The target is a response regulator from Pseudomonadota, and the chain shown may be only one domain of it.

Target sequence: MTTSVGSHLHTHAHLDGTLSVGLPYARFFKTPIRKPVPQSEDALAAAQSRPLRVLLVEDSALIRRHLVALIEDTEGVTVSGEVDTEADAIAALQRDDFDAAVVDLQLREGSGFGVLQHLKANRPDVLAIVLTNSNTSAMRSRSMALGAHHFLDKSSEFDCVGELLEAMRKP

Starting binder, a nanobody numbered sequentially along the chain: QVQLVESGGGLVQAGGSLRLSCAASGSDLSKSITGWYRQAPGKQRELVAAIFGSGGTLYADSVKGRFTLSRDNAKNTVYLQMNSLKPEDTAVYYCNVYDGGEYWGQGTQVTVSS

Here is the predicted structure of the unmutated complex.
Amino acid sequence: MTTSVGSHLHTHAHLDGTLSVGLPYARFFKTPIRKPVPQSEDALAAAQSRPLRVLLVEDSALIRRHLVALIEDTEGVTVSGEVDTEADAIAALQRDDFDAAVVDLQLREGSGFGVLQHLKANRPDVLAIVLTNSNTSAMRSRSMALGAHHFLDKSSEFDCVGELLEAMRKP
Amino acid sequence: QVQLVESGGGLVQAGGSLRLSCAASGSDLSKSITGWYRQAPGKQRELVAAIFGSGGTLYADSVKGRFTLSRDNAKNTVYLQMNSLKPEDTAVYYCNVYDGGEYWGQGTQVTVSS
């Protein structure tokens, strides 16, 4: 029952840019690019021009395809990692840089709660967006206590992911 | 029980138009994600377009500007208007709905002749 609490973002059609119907499993990339420290207007402009990197932690191939399409339709944001277990999410977070993670609470193995605990303890710089069907008030409260920044219902608030990432892009 | 009924496919000359329909029962499409996927012979099924419960839409690059999604909430039906059709658009088109469960239609054939 998360839609009545904390769901402030209303979605509108994103008619911009290039929509990439890509190969989602091939998006787990190599060496992460660390966030540069801007030292001039040129360095600041270059840092702001790089796409935000998003990790998807989701066990449904269908939902991952929708998320990739939605996120890549968002200007300046890209999916740079896709995993379907808690262990793989933690491994990706340890090896690569991400600006945000979209985390389902129910995973093929483990849970999104374990991913949130890892983010809070080790990567508090990563924006944690929960996107889940497990939308009870208890699940929301637990997710927020574990450091989730946003809690979204997968059926009714799916496209809020794009809006949140777009807002993050405008520092 | 969610049931999806696709219609509107057929044979059309290149440059022509078709309108696909996906009528749903057992799921409120205004609270669901509805996608159109297509599969050409020997190829993987690919996302063409999606409409969210909010009414927001997204499109594959290959169809952007030519295809338009819409939803009629009173009829609980999603439409895919396909204009400027190309032979490359030839495929079986599938409606897909996600409302917490995942549901697929039976598919409707679209054939674009040169």

Nothing here has been tested in a laboratory: the structures are computed, and each effect on binding is a call based on how well a structure prediction model rates the interface.

The first step is T57K, in which T57→K changes a CDR2 residue of the starting design. T57 has no steady contact with the target. Looking at T57→K, the predicted binding verdict is favorable, so K57 is carried forward. The new lysine has no steady target contact either, although the binder's modelled pose shifts. The contacts therefore don't explain the gain. At most, a charged side chain may be comfortable at a position that stays off the target.

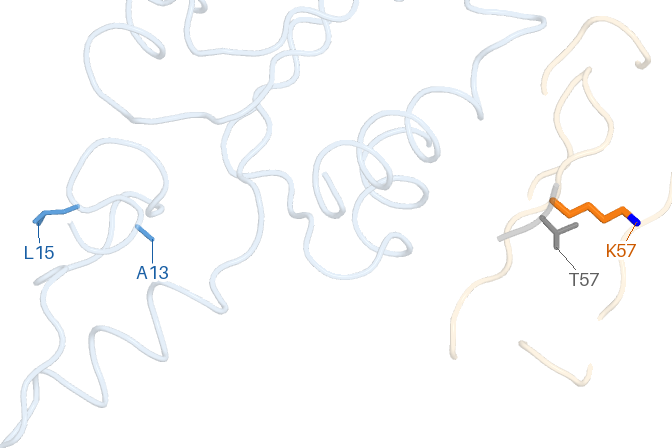
Close-up of T57→K, with the old side chain in gray, the new one in orange and target residues A13 and L15 in blue. In every panel, a dashed line is a polar contact in that particular model; some don't hold up in repeat predictions, and the text doesn't count them.

The next step is D99→L, in CDR3, made on the running best with K57. D99 only grazes the target's S155. With D99→L in place, the target is predicted to be engaged far worse than by the running best, and the replacement is dropped. The model finds no placement of this variant that can be trusted, so its contacts can't be read. A likely reason is that a greasy leucine replaces a charged side chain beside a polar serine.

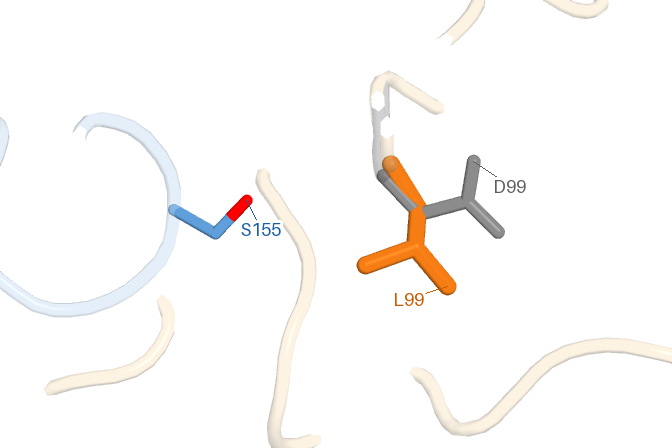
Close-up of D99→L, with the variant laid onto the earlier design's pose and target residue S155 drawn.

Still in CDR3, and again on the running best with K57, the following step is N96→L. N96 rests against the target's L62, a polar side chain against a greasy one. Introduced into this binder, N96→L is a predicted improvement for binding, and L96 joins K57 in the running best. L96 keeps the contact with L62, while the pose shifts and the binder's Y98 gives up its own contact with L62. The gain probably reflects a better match in polarity, leucine against leucine.

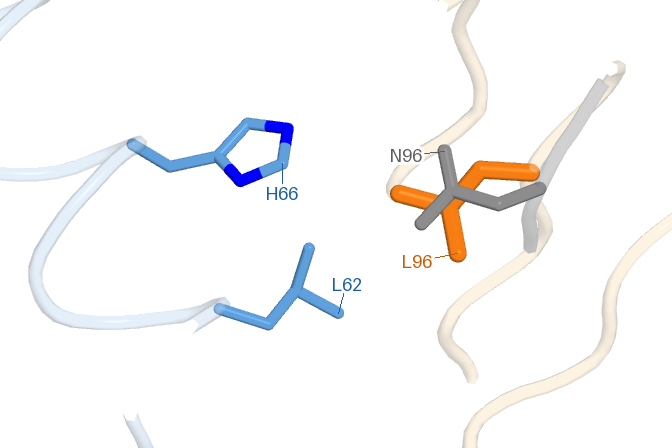
Close-up of N96→L, with the old binder laid onto the new pose and target residues L62 and H66 drawn.

D99→L now comes up again, this time on the running best that holds K57 and L96. As before, D99 makes only light contact with the target's S155. Looking at D99→L, the predicted binding verdict is unfavorable, by a plain margin, and D99 stays. This time the model does place the variant, in a shifted pose, and L99 touches S155 as lightly as the aspartate did. The contact is thus unchanged, and the loss may come from swapping a charged side chain for a greasy one in polar surroundings.

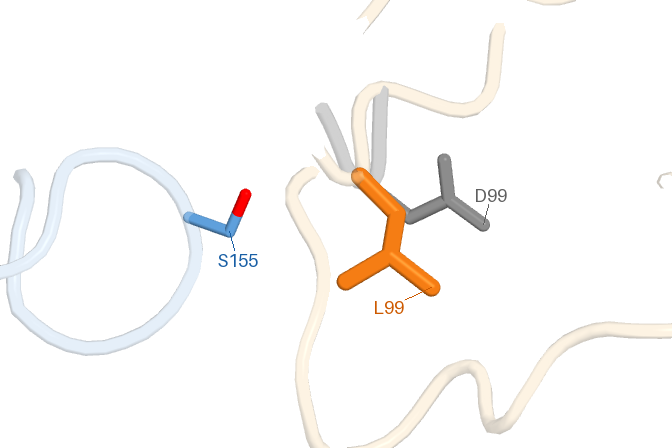
Close-up of D99→L on the updated binder, with target residue S155 drawn.

The next step turns to CDR2 with G56→N. G56, which has no side chain to offer, just grazes the target's D159. With G56→N in place, the target is predicted to be engaged about as well as by the running best, which stays as it is. The pose shifts and N56 forms a hydrogen bond to D159. The polar asparagine suits the acidic residue, but the new bond brings no clear predicted benefit, perhaps because the shift offsets it.

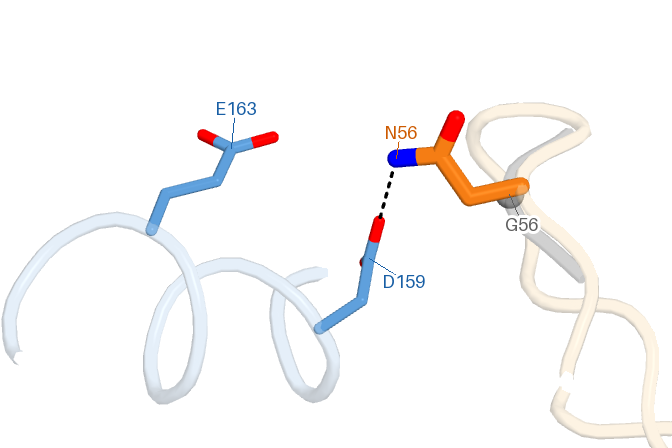
Close-up of G56→N, with target residues D159 and E163 drawn.

Y98→R is the next replacement, in CDR3. Y98 lies against the target's I63 and K154 and hydrogen-bonds to N133, so it combines greasy and polar contacts. Introduced into this binder, Y98→R is a predicted setback for binding, and a large one; Y98 is kept. No trustworthy placement comes out of the model, so the new contacts are unknown. One plausible cause is charge, since arginine would bring a second positive group close to the target's K154.

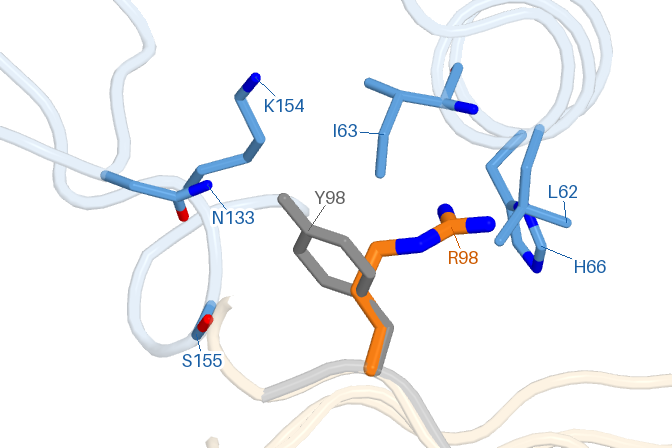
Close-up of Y98→R, with the variant laid onto the earlier design's pose and target residues L62, I63, H66, N133, K154 and S155 drawn.

The next step returns to position 57 in CDR2 with K57→I. K57, carried in the running best, has no steady contact with the target. Looking at K57→I, the predicted binding verdict is strongly unfavorable, and the lysine stays. I57 has no steady target contact either, so the contacts don't account for the size of the loss. An inference that fits both replacements tried here is that the position prefers a charged side chain to a greasy one.

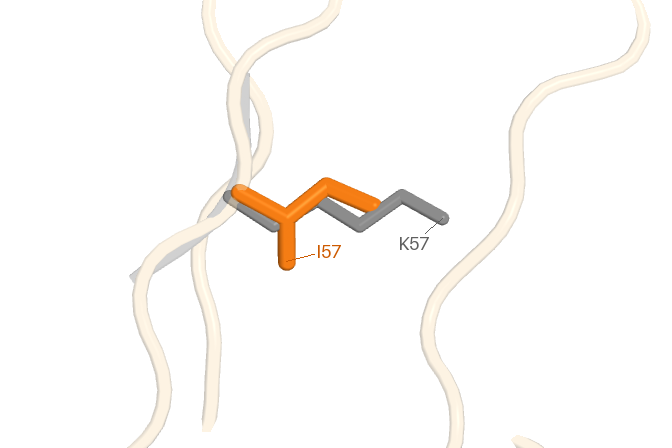
Close-up of K57→I, with no target residue close enough to be drawn.

Position 98 in CDR3 is next, with Y98→F. This replacement keeps the aromatic ring and removes only the hydroxyl group. In the running best, Y98 lies against I63 and K154 of the target and hydrogen-bonds to N133. With Y98→F in place, the target is predicted to be engaged far worse than by the running best, and the tyrosine remains. The model again gives no placement worth trusting. Phenylalanine can't make the side-chain hydrogen bond to N133, which probably matters here.

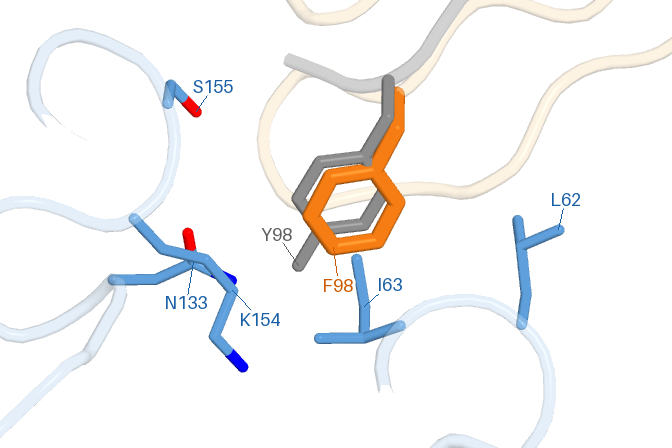
Close-up of Y98→F, with target residues L62, I63, N133, K154 and S155 drawn.

In CDR2, the next replacement is F52→W, one aromatic side chain for a larger one. F52 sits against the target's L70, F158 and D159. Introduced into this binder, F52→W is predicted to be a large setback for binding, and F52 stays. W52 still meets the same three residues, but the pose shifts and the binder's L58 loses its contact with L70. The bulkier tryptophan may not fit without disturbing its neighbors.

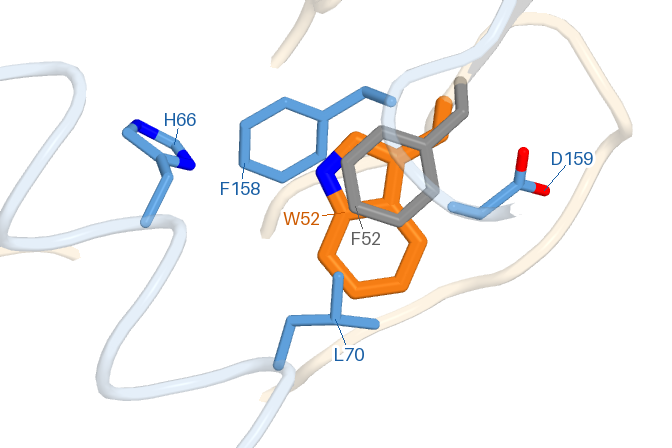
Close-up of F52→W, with target residues H66, L70, F158 and D159 drawn.

K31→Q is the next step, in CDR1. K31 makes only slight contact with the target's S155 and S156. Looking at K31→Q, the predicted binding verdict is neutral, and the running best keeps K31. Q31 touches the same two serines just as lightly, in a shifted pose. Both side chains are long and polar, and neither serine carries a charge for the lysine to pair with, which may be why its loss costs little.

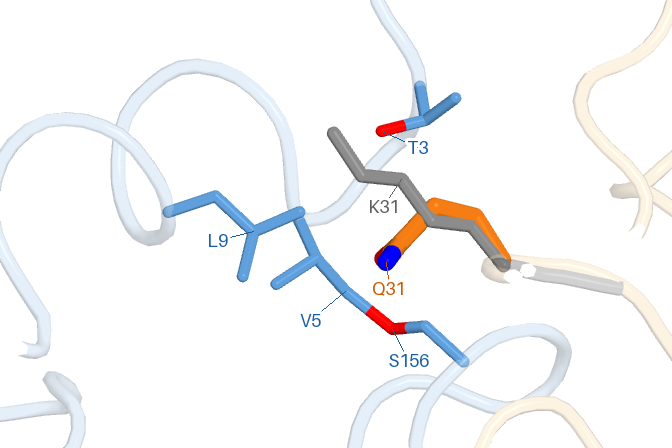
Close-up of K31→Q, with the old binder laid onto the new pose and target residues T3, V5, L9 and S156 drawn.

The next step is I33→R, also in CDR1. In the running best, I33 presses against the target's F158, a greasy contact on both sides. With I33→R in place, the target is predicted to be engaged far worse than by the running best, and I33 is kept. The variant has no reliable modelled placement, so nothing can be said about what R33 touches. A long, charged side chain is probably a poor substitute for isoleucine against a greasy aromatic residue.

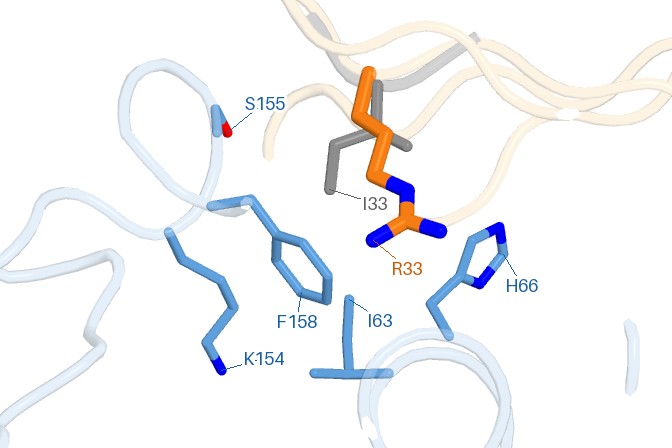
Close-up of I33→R, with the variant laid onto the earlier design's pose and target residues I63, H66, K154, S155 and F158 drawn.

Position 99 in CDR3 comes back with D99→E. D99 grazes the target's S155, and glutamate is the same kind of acid with a slightly longer side chain. Introduced into this binder, D99→E is predicted to be a neutral change for binding, and the running best keeps its aspartate. E99 touches S155 just as lightly. Keeping the negative charge, which D99→L removes, may be what makes this replacement tolerable.

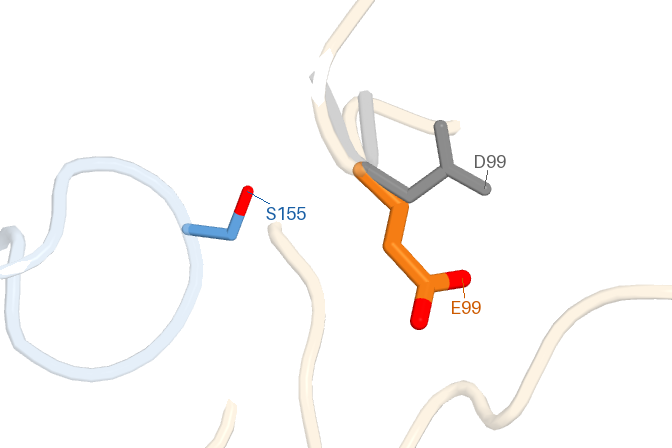
Close-up of D99→E, with target residue S155 drawn.

The next step is A50→P, in CDR2 and on the running best with K57 and L96. A50 has only a marginal contact with the target's H66. Looking at A50→P, the predicted binding verdict is favorable, and P50 joins K57 and L96 in the running best. The pose shifts, P50 now sits firmly against H66, and the binder's I33 gains a contact with H66 as well. Proline's larger nonpolar surface probably helps to cover this histidine.

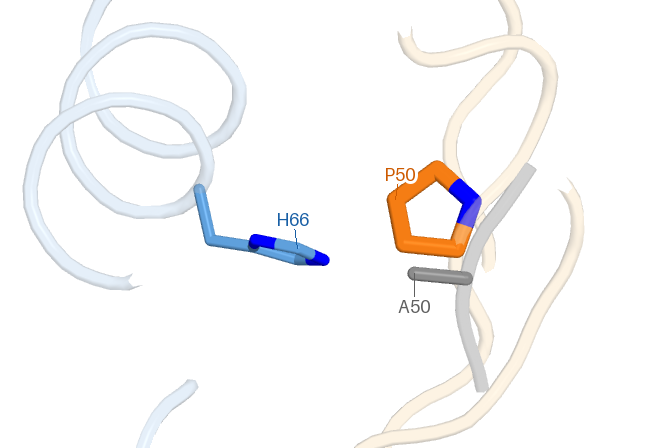
Close-up of A50→P, with target residue H66 drawn.

Y98→F is then repeated on the running best that includes P50. Here Y98 meets the target's I63, K154 and S155 and hydrogen-bonds to N133. With Y98→F in place, the target is again predicted to be engaged far worse than by the running best, so Y98 stays. This time there is a pose to read, and it is shifted: F98 lies against L62 and I63, the contacts with K154 and S155 and the bond to N133 are gone, and P50 loses H66. The missing hydroxyl group is again the likely root of the loss.

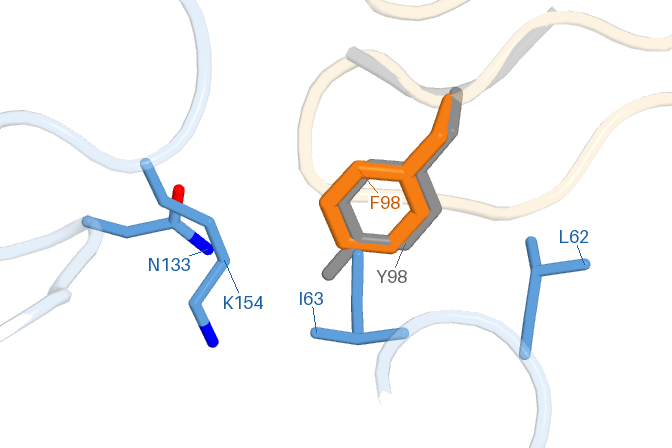
Close-up of Y98→F on the updated binder, with the old binder laid onto the new pose and target residues L62, I63, N133 and K154 drawn.

The same CDR3 position is changed once more, with Y98→I. The tyrosine's contacts are those just described: I63, K154, S155 and the hydrogen bond to N133. Introduced into this binder, Y98→I is a predicted setback for binding, plain rather than large, and the running best stands. The pose shifts and I98 keeps only I63, while the binder's E102 gains a hydrogen bond to the target's S60. Isoleucine has neither the ring nor the hydroxyl group, which fits the loss, though the contacts don't settle why it fares less badly than phenylalanine.

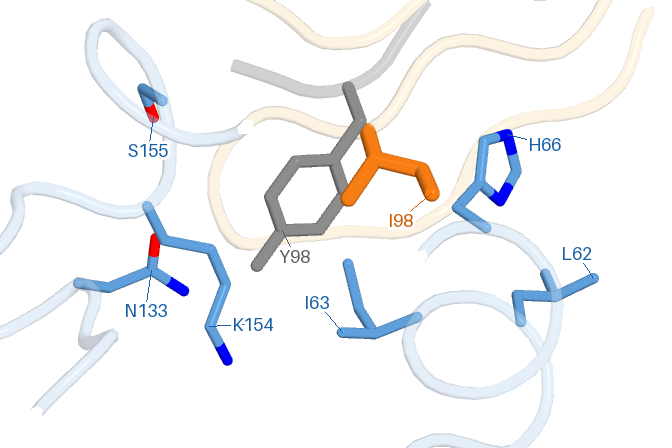
Close-up of Y98→I, with target residues L62, I63, H66, N133, K154 and S155 drawn.

The best design overall is therefore the starting nanobody with T57→K, N96→L and A50→P. It is predicted to bind far better than the starting design, and its modelled interface is a confident one.

Final binder: QVQLVESGGGLVQAGGSLRLSCAASGSDLSKSITGWYRQAPGKQRELVAPIFGSGGKLYADSVKGRFTLSRDNAKNTVYLQMNSLKPEDTAVYYCLVYDGGEYWGQGTQVTVSS

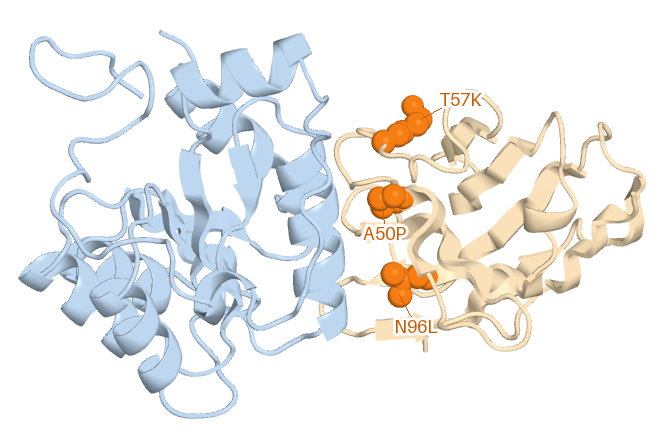
The whole final complex, with the target in pale blue, the binder in pale orange and the side chains that differ from the start as orange spheres.

What the predictions favor against this target is a mostly greasy binder surface with a few well-placed polar contacts. The target's helix residues L62, H66, A69 and L70, together with F158, form the greasy part. In the final model, I33, Y37, L47, P50, F52, L58, L96 and W104 of the binder cover it. Of these, only positions 33, 50, 52 and 96 were varied. Position 96 favors leucine over asparagine against L62, and position 50 favors proline over alanine against H66. Position 33 calls for a greasy side chain rather than arginine, and position 52 for phenylalanine rather than the larger tryptophan.

Position 98 is the most demanding. Tyrosine there reaches I63, K154 and S155 and bonds to N133, and arginine, phenylalanine and isoleucine are all predicted to be worse. Both an aromatic ring and a hydroxyl group seem to be wanted. S54 also bonds to D159 in the final model, but it was never varied.

At the edge, position 99 does best with an acid, either aspartate or glutamate, and leucine should be avoided. Position 31 accepts lysine or glutamine, and position 56 accepts glycine or asparagine. Position 57 favors lysine over threonine and especially over isoleucine, for reasons the contacts leave open. A new contact is no guarantee of a gain, as G56→N shows, and keeping the old ones is no guarantee against a loss, as F52→W shows.